# Antibody Fv variants against GroES

The target was the bacterial co-chaperonin GroES: MSLSIKPLADRVIVAPAAAEEKTKSGIIIPDTAKEKPQRGEVVAVGEGKVADNGTTIKPQVKAGDQVLYGKYAGTEITVDGQDYLIMKESDIFAVL

Starting Fv, with heavy chain (HC) and light chain (LC) each numbered sequentially: VH: QVQLQESGPGLVKPSQTLSLTCSFSGFSLSTSVIKVGWIRQPSGKGLEWLAYINVKDYKSYNPSLKSRLTISKDTSKNQVSLKITSVTAADTAVYFCARHQFLFILYWGQGTLVTVSS VL: DIQMTQSTSSLSASVGDRVTITCRASQRIGVYLAWYQQKPGKAVKLLIYYADNLQSGVPSRFSGSGSGTDYTLTISSLQQEDFATYFCQQSDSSPLTFGQGTKLEIK

Modelled complex:
């Protein structure tokens, strides 16, 4: 029921937004945009990327954040009958 | 606005089947991460999760009650139903319909009391 | 099943007090914890999700903290409308399980 997989390093798992949730943010994306951003919720976040000096670079997003991400970002995964996207943090444009 | 309304029998005799229906509005089962399900609360006691169902008909049940539970949906009517067979006094509780969003319960109905009594 | 323990079943406090309600999981659940508020005759309300995220529309006097197994809900300045029962809930593993609740009563 909760996620049975954990993202590694700088990976995040995002649940794509339902249509009714898009109006909650108040953000309007112009239809003329070349690539329409997608909205979703961060469900799980990796531990962070390990830098060359051995320190961990903390992710800039956390579970519960509402985010905008690119239309082609991430790989679809299905966990316990539920569809998510797994993507790099760099695929996320903004926290709403 | 999101609303969930429970409908149930009020009183059920022991050994019978308890049937509950949740009618919801303001959303639909539109993606697989939206789940509608049931939680119950016996008088003066804690909450017990029972089951949920999503648009793909994925069903999850509390293992301690699984043999007695059946959850079903009618997506065109925005309804989710629960049956509990072979009820006893231990099944007396307030039953809540709830919309799950990802890993948490975002919206709850107000609950309906079901009493199991001779 | 993951047991969620709220060691305090009832707590008395006055308007203006800082109140802390605790919750412990029987195993590590990370950030997969929510807090709910229950009042008689009203729908249960989500307060905190993923341990420390404040749900939209919930007053900022509510905050959550913790990770691993130990979690805390804090009300920084108690208001009259905050007298209610509070439940924690883990979503790390099926079945979803709740703490027994902490009833916050007026002193």

All structures and binding effects were computed rather than measured, and may be mistaken.

## 1. HC phenylalanine 102 to leucine

The starting Fv could not be placed reliably on the target, so the contacts of HC Phe102, in CDR-H3, were unknown. All told, the leucine variant was predicted to bind more strongly, and it became the baseline. HC Leu102 packed against target Ala15 and Glu41, suggesting that a smaller, branched hydrophobic side chain fitted this strand surface better than a ring.

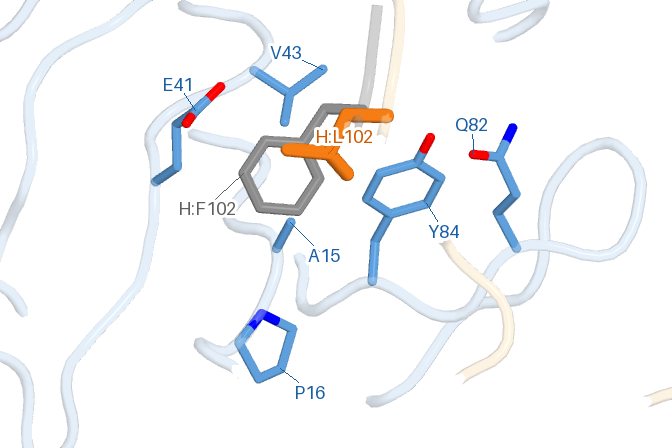
HC phenylalanine 102 (gray) to leucine (orange), with target residues including Ala15, Glu41 and Val43 in blue. Dashes in these pictures mark polar contacts in a single prediction; the text goes by what most predictions agree on, which may be fewer bonds.

## 2. HC tyrosine 52 to leucine

HC Tyr52, in CDR-H2, rested against target Met1. With leucine in place, predicted binding matched the baseline, which was retained. The leucine only grazed Met1, and HC Ser32 lost a hydrogen bond to target Asp83, but both changes appeared tolerable.

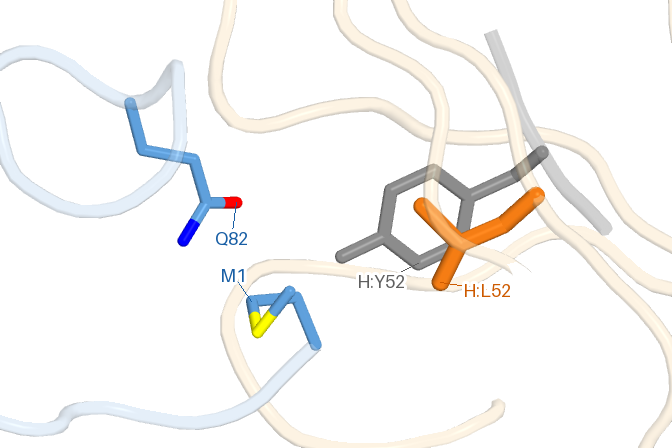
HC tyrosine 52 to leucine, with target Met1 and Gln82.

## 3. HC threonine 31 to phenylalanine

HC Thr31, in CDR-H1, made marginal contact with target Ala18. Phenylalanine rendered the Fv neither more nor less potent in predicted binding and was not kept. The ring lay against target Ala18 and Ala19, so extra packing on this loop seemed to offer little.

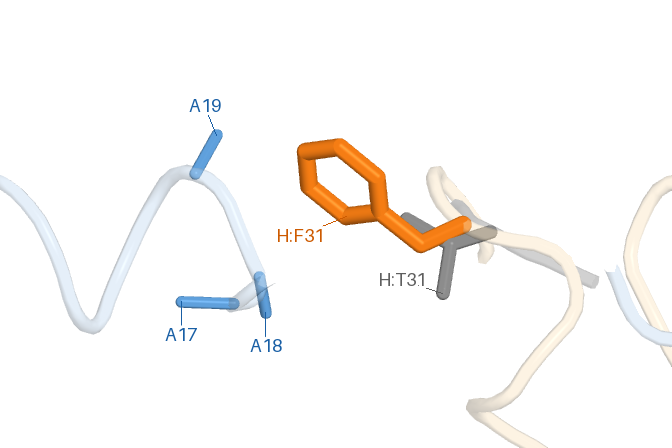
HC threonine 31 to phenylalanine, with target Ala17, Ala18 and Ala19.

## 4. LC asparagine 53 to aspartate

LC Asn53, in CDR-L2, formed a hydrogen bond with target Lys62. In short, aspartate was expected to bind far worse than the baseline and was dropped. The variant had no reliable binding geometry. Although aspartate might have paired with the lysine, the site may favor a neutral amide, which can also donate hydrogen bonds.

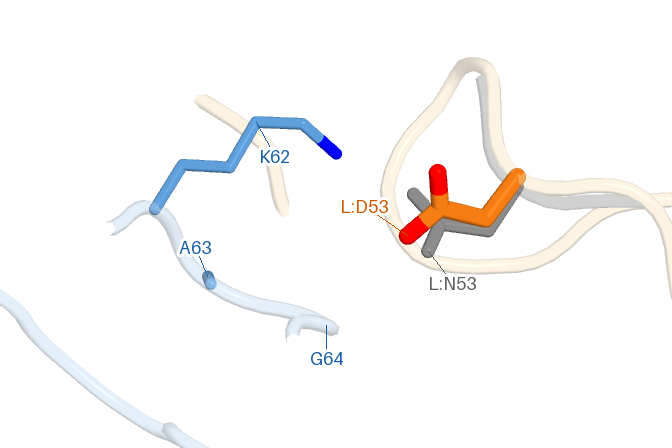
LC asparagine 53 to aspartate, overlaid on the baseline pose, with target Lys62, Ala63 and Gly64.

## 5. LC valine 31 to isoleucine

LC Val31, in CDR-L1, lightly brushed target Ala63. With isoleucine, predicted affinity was far lower than that of the baseline, so valine stayed. The complex could no longer be modelled with confidence, leaving no contacts to explain why one added methylene cost so much.

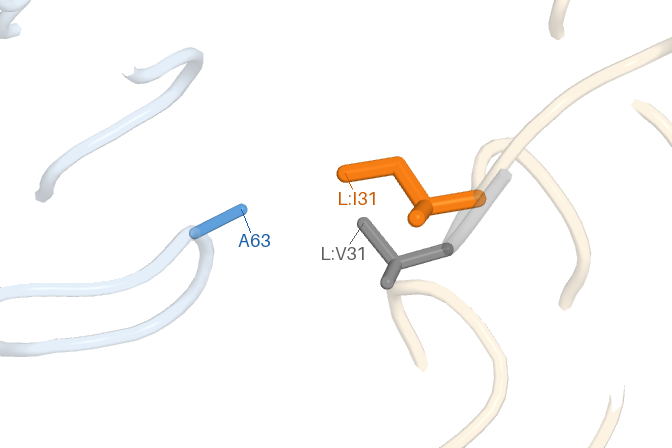
LC valine 31 to isoleucine, with target Ala63.

## 6. LC aspartate 92 to glutamate

LC Asp92, in CDR-L3, hydrogen-bonded through its backbone to target Ser2. The change to glutamate loosened the predicted grip on the target and was discarded. LC Glu92 formed a salt bridge with target Lys6 in place of that bond. An ion pair between two flexible side chains may have been a poor exchange for a backbone contact.

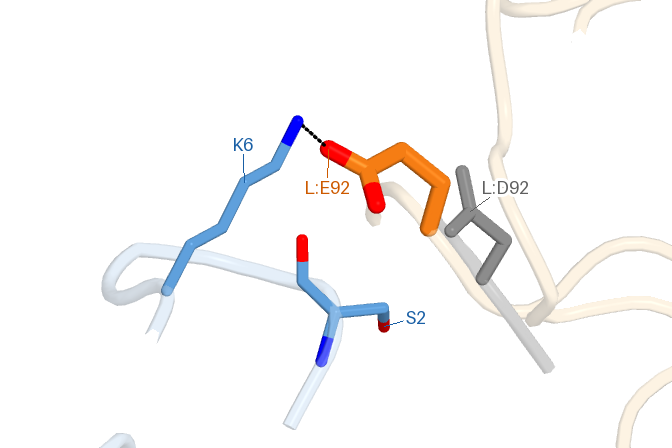
LC aspartate 92 to glutamate, with target Ser2 and Lys6.

## 7. HC phenylalanine 104 to arginine

HC Phe104, in CDR-H3, had no persistent contact with the target. Overall, the arginine variant was predicted to bind more strongly, and the edit joined HC Leu102 in the baseline. HC Arg104 formed a salt bridge with target Glu41. The gain probably came from placing a complementary charge at a previously unengaged position.

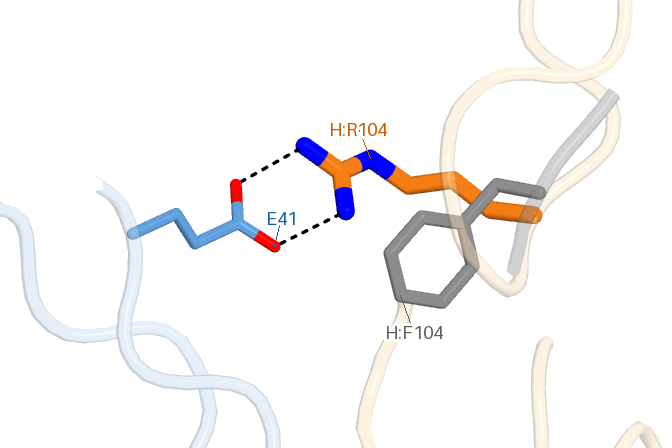
HC phenylalanine 104 to arginine, with target Glu41.

## 8. HC serine 60 to aspartate

HC Ser60, in CDR-H2, made no lasting target contact. With aspartate in place, modelled binding was weaker than for the baseline, and serine was retained. The aspartate did not engage the target either, so the contacts did not explain the loss.

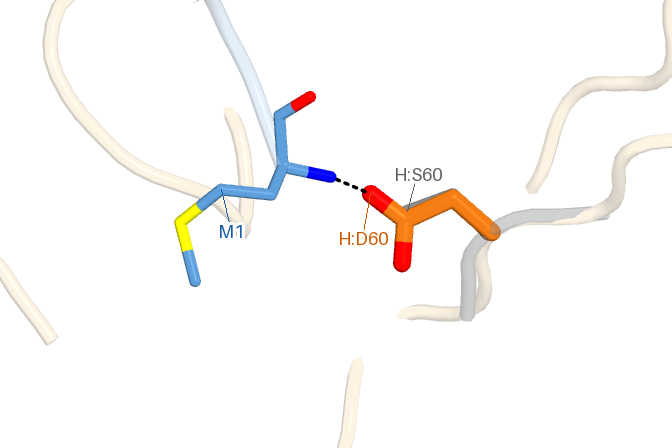
HC serine 60 to aspartate, with target Met1.

## 9. LC tyrosine 32 to serine

LC Tyr32, in CDR-L1, hydrogen-bonded to the backbone of target Val43. Serine rendered the Fv a weaker predicted binder and was not adopted. It made no stable target contact, presumably because its hydroxyl could not reach as far. New packing of HC Leu102 on target Tyr84 and a hydrogen bond from LC Asn53 to the target Ala63 backbone evidently did not compensate.

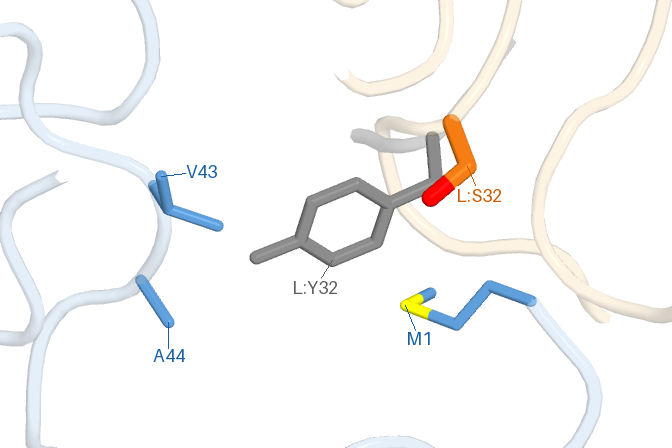
LC tyrosine 32 to serine, with target Met1, Val43 and Ala44.

## 10. HC tyrosine 58 to lysine

HC Tyr58, in CDR-H2, packed against target Asp80 and Gly81. The prediction for lysine was much worse binding, and the baseline stood.

HC Lys58 scarcely reached target Asp80. Elsewhere, HC Ile34 replaced HC Thr31 against target Ala18, and HC Leu102 gained packing on target Tyr84. LC Tyr32 packed on target Ser2 but lost its bond to target Val43. The target loop at Asp80 and Gly81 probably suited a flat ring better than a flexible, charged chain.

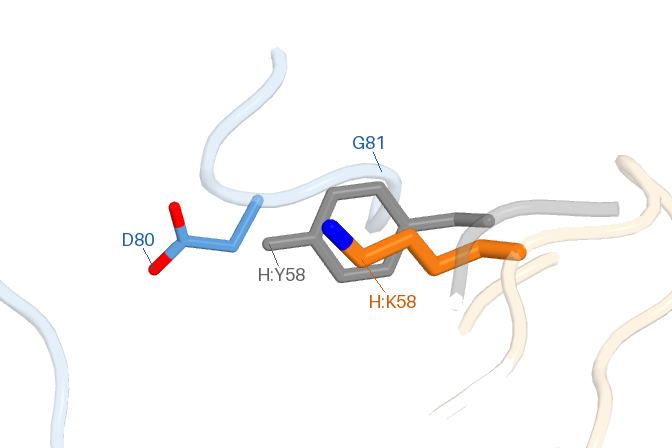
HC tyrosine 58 to lysine, with target Asp80 and Gly81.

## 11. LC tyrosine 32 to tryptophan

In the baseline, LC Tyr32 bonded to the target Val43 backbone. The tryptophan variant had lower computed affinity and was set aside.

Tryptophan packed on Val43 without the hydrogen bond, suggesting that aromatic bulk could not replace a well-placed hydroxyl. HC Ile34 again took over from HC Thr31 at target Ala18. LC Tyr50 gained packing on target Glu41, while HC Lys35 lost its packing on target Gln82.

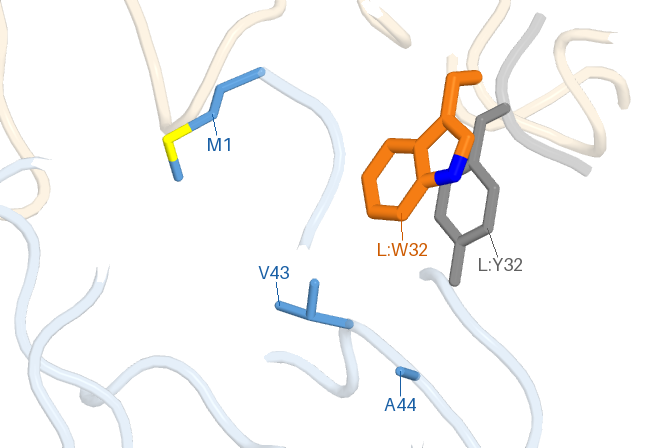
LC tyrosine 32 to tryptophan, with target Met1, Val43 and Ala44.

## 12. LC tyrosine 32 to isoleucine

LC Tyr32, the hydrogen-bond partner of target Val43, was next changed to isoleucine. The predicted grip loosened greatly, and tyrosine was kept. Isoleucine held no consistent target contact, and packing was lost between HC Ser32 and target Gln82 and between HC Leu102 and target Val43. All three replacements lacked the bond to the target backbone, which probably required both the reach and the hydroxyl of tyrosine.

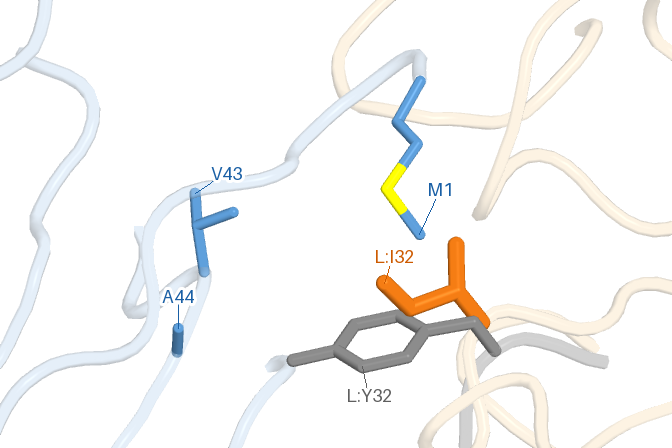
LC tyrosine 32 to isoleucine, with target Met1, Val43 and Ala44.

## 13. HC arginine 104 to lysine

HC Arg104 formed a salt bridge with target Glu41. On balance, the lysine variant was predicted to bind more weakly, so arginine remained. Lysine preserved the bridge, and LC Asn53 gained a hydrogen bond to the target Ala63 backbone, so the contacts alone did not account for the decline. Arginine's broader guanidinium group may pair with the carboxylate in a better geometry.

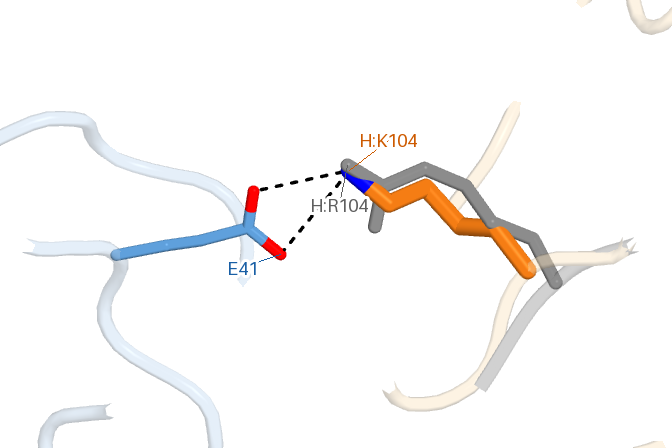
HC arginine 104 to lysine, with target Glu41.

## 14. HC tyrosine 58 to arginine

The ring of HC Tyr58 lay against target Asp80 and Gly81. With arginine in place, the Fv was predicted to engage the target far less well than the baseline, and the edit was rejected. No dependable pose emerged. As with lysine, a positive charge near Asp80 apparently could not replace the ring's packing.

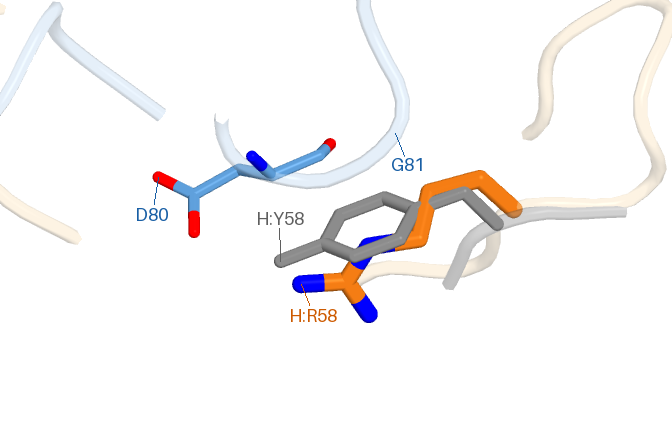
HC tyrosine 58 to arginine, with target Asp80 and Gly81.

## 15. HC asparagine 54 to glycine

HC Asn54, in CDR-H2, hydrogen-bonded to the backbone of target Gly81. Glycine made the Fv less potent in predicted binding and was not carried forward.

Glycine had no stable target contact. Also lost were the HC Lys56 salt bridge to target Asp83, the HC Lys35 hydrogen bond to target Gln82 and HC Thr31 packing on target Ala18. In exchange, HC Tyr58 bonded to the target Asp80 backbone, HC Ser32 packed on target Asp83, and LC Tyr50 packed on target Glu41. The asparagine may therefore have helped align the neighboring polar contacts.

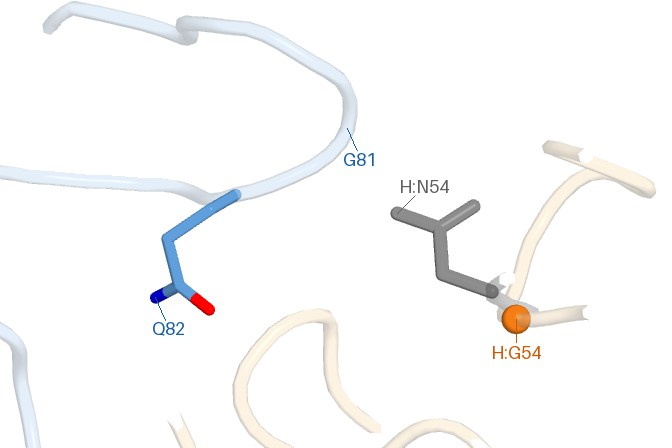
HC asparagine 54 to glycine, with target Gly81 and Gln82.

## 16. HC serine 30 to lysine

HC Ser30, in CDR-H1, made only glancing contact with target Glu20. In brief, lysine was expected to leave binding about the same, and the baseline was unchanged. It formed no lasting contact with Glu20 or any other target residue, perhaps remaining in solvent at the edge of the interface.

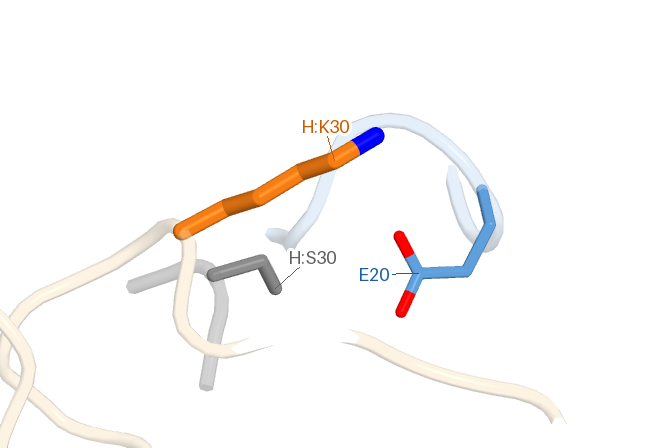
HC serine 30 to lysine, with target Glu20.

## 17. LC asparagine 53 to tryptophan

LC Asn53 was hydrogen-bonded to target Lys62. The tryptophan variant fell far below the baseline in computed affinity and was dropped. It could not be positioned reliably on the target. Together with the aspartate result, this suggested a preference for a compact, neutral, polar side chain.

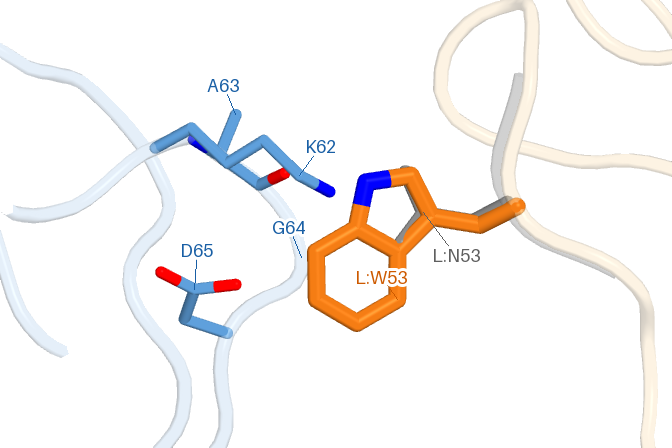
LC asparagine 53 to tryptophan, overlaid on the baseline pose, with target Lys62, Ala63, Gly64 and Asp65.

## 18. HC lysine 35 to glycine

HC Lys35, in CDR-H1, both packed against and hydrogen-bonded to target Gln82. The change to glycine tightened the predicted grip, and this design became the baseline.

Glycine itself made no persistent target contact. However, HC Tyr52 now hydrogen-bonded to target Gln82, HC His100 packed on target Met1, and LC Tyr50 packed on target Val43. Removing the long, charged side chain may have let the surrounding residues settle closer to the target.

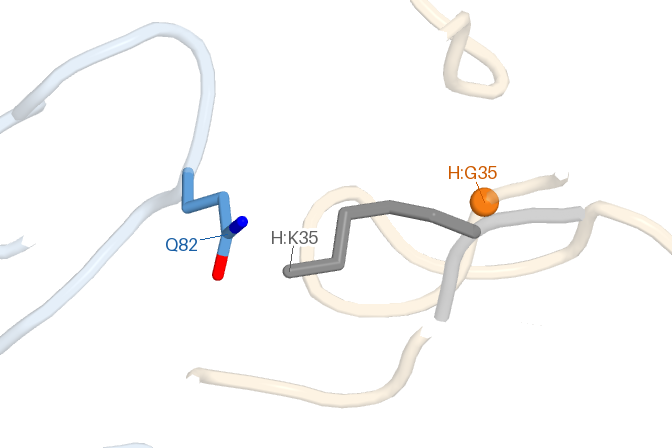
HC lysine 35 to glycine, with target Gln82.

## Selected design and interface preferences

Design 18 ranked highest. It combined three HC edits: phenylalanine 102 to leucine, phenylalanine 104 to arginine and lysine 35 to glycine. It was predicted to bind far better than the starting Fv, with a confidently modelled interface.

Its sequence was: VH: QVQLQESGPGLVKPSQTLSLTCSFSGFSLSTSVIGVGWIRQPSGKGLEWLAYINVKDYKSYNPSLKSRLTISKDTSKNQVSLKITSVTAADTAVYFCARHQLLRILYWGQGTLVTVSS VL: DIQMTQSTSSLSASVGDRVTITCRASQRIGVYLAWYQQKPGKAVKLLIYYADNLQSGVPSRFSGSGSGTDYTLTISSLQQEDFATYFCQQSDSSPLTFGQGTKLEIK

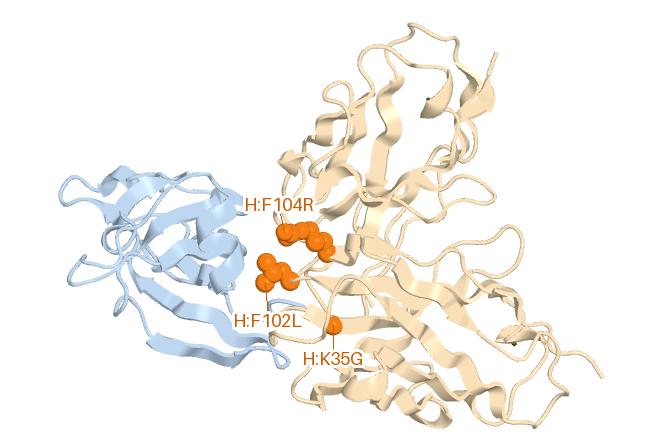
The whole complex, with the target in pale blue, the Fv in pale orange and side chains differing from the start as orange spheres.

On the target strands, the predictions favored a medium-sized aliphatic residue at HC 102, against target Ala15, Glu41 and Val43, and arginine rather than lysine at HC 104, paired with Glu41. They also favored tyrosine at LC 32 to reach the Val43 backbone. LC Tyr50, which was not varied, bonded to target Glu41 and packed on Val43, Ala63 and Gly64.

Along target Asp80 to Asp83, they favored a tyrosine ring at HC 58, a hydrogen-bonding asparagine at HC 54 and glycine over lysine at HC 35. HC Ser32, Tyr52 and Lys56 supplied further polar contacts there. The target's first three residues were covered by HC Tyr52, His100 and Leu103 and by LC Leu96.

The predictions also favored keeping LC Val31, Asn53 and Asp92 and HC Ser60, although none was a main contact in the selected design. Larger side chains at HC 30 and 31 brought no predicted benefit. The edits to avoid were those that added charge at the expense of ring packing or gave up a hydrogen bond to the target backbone.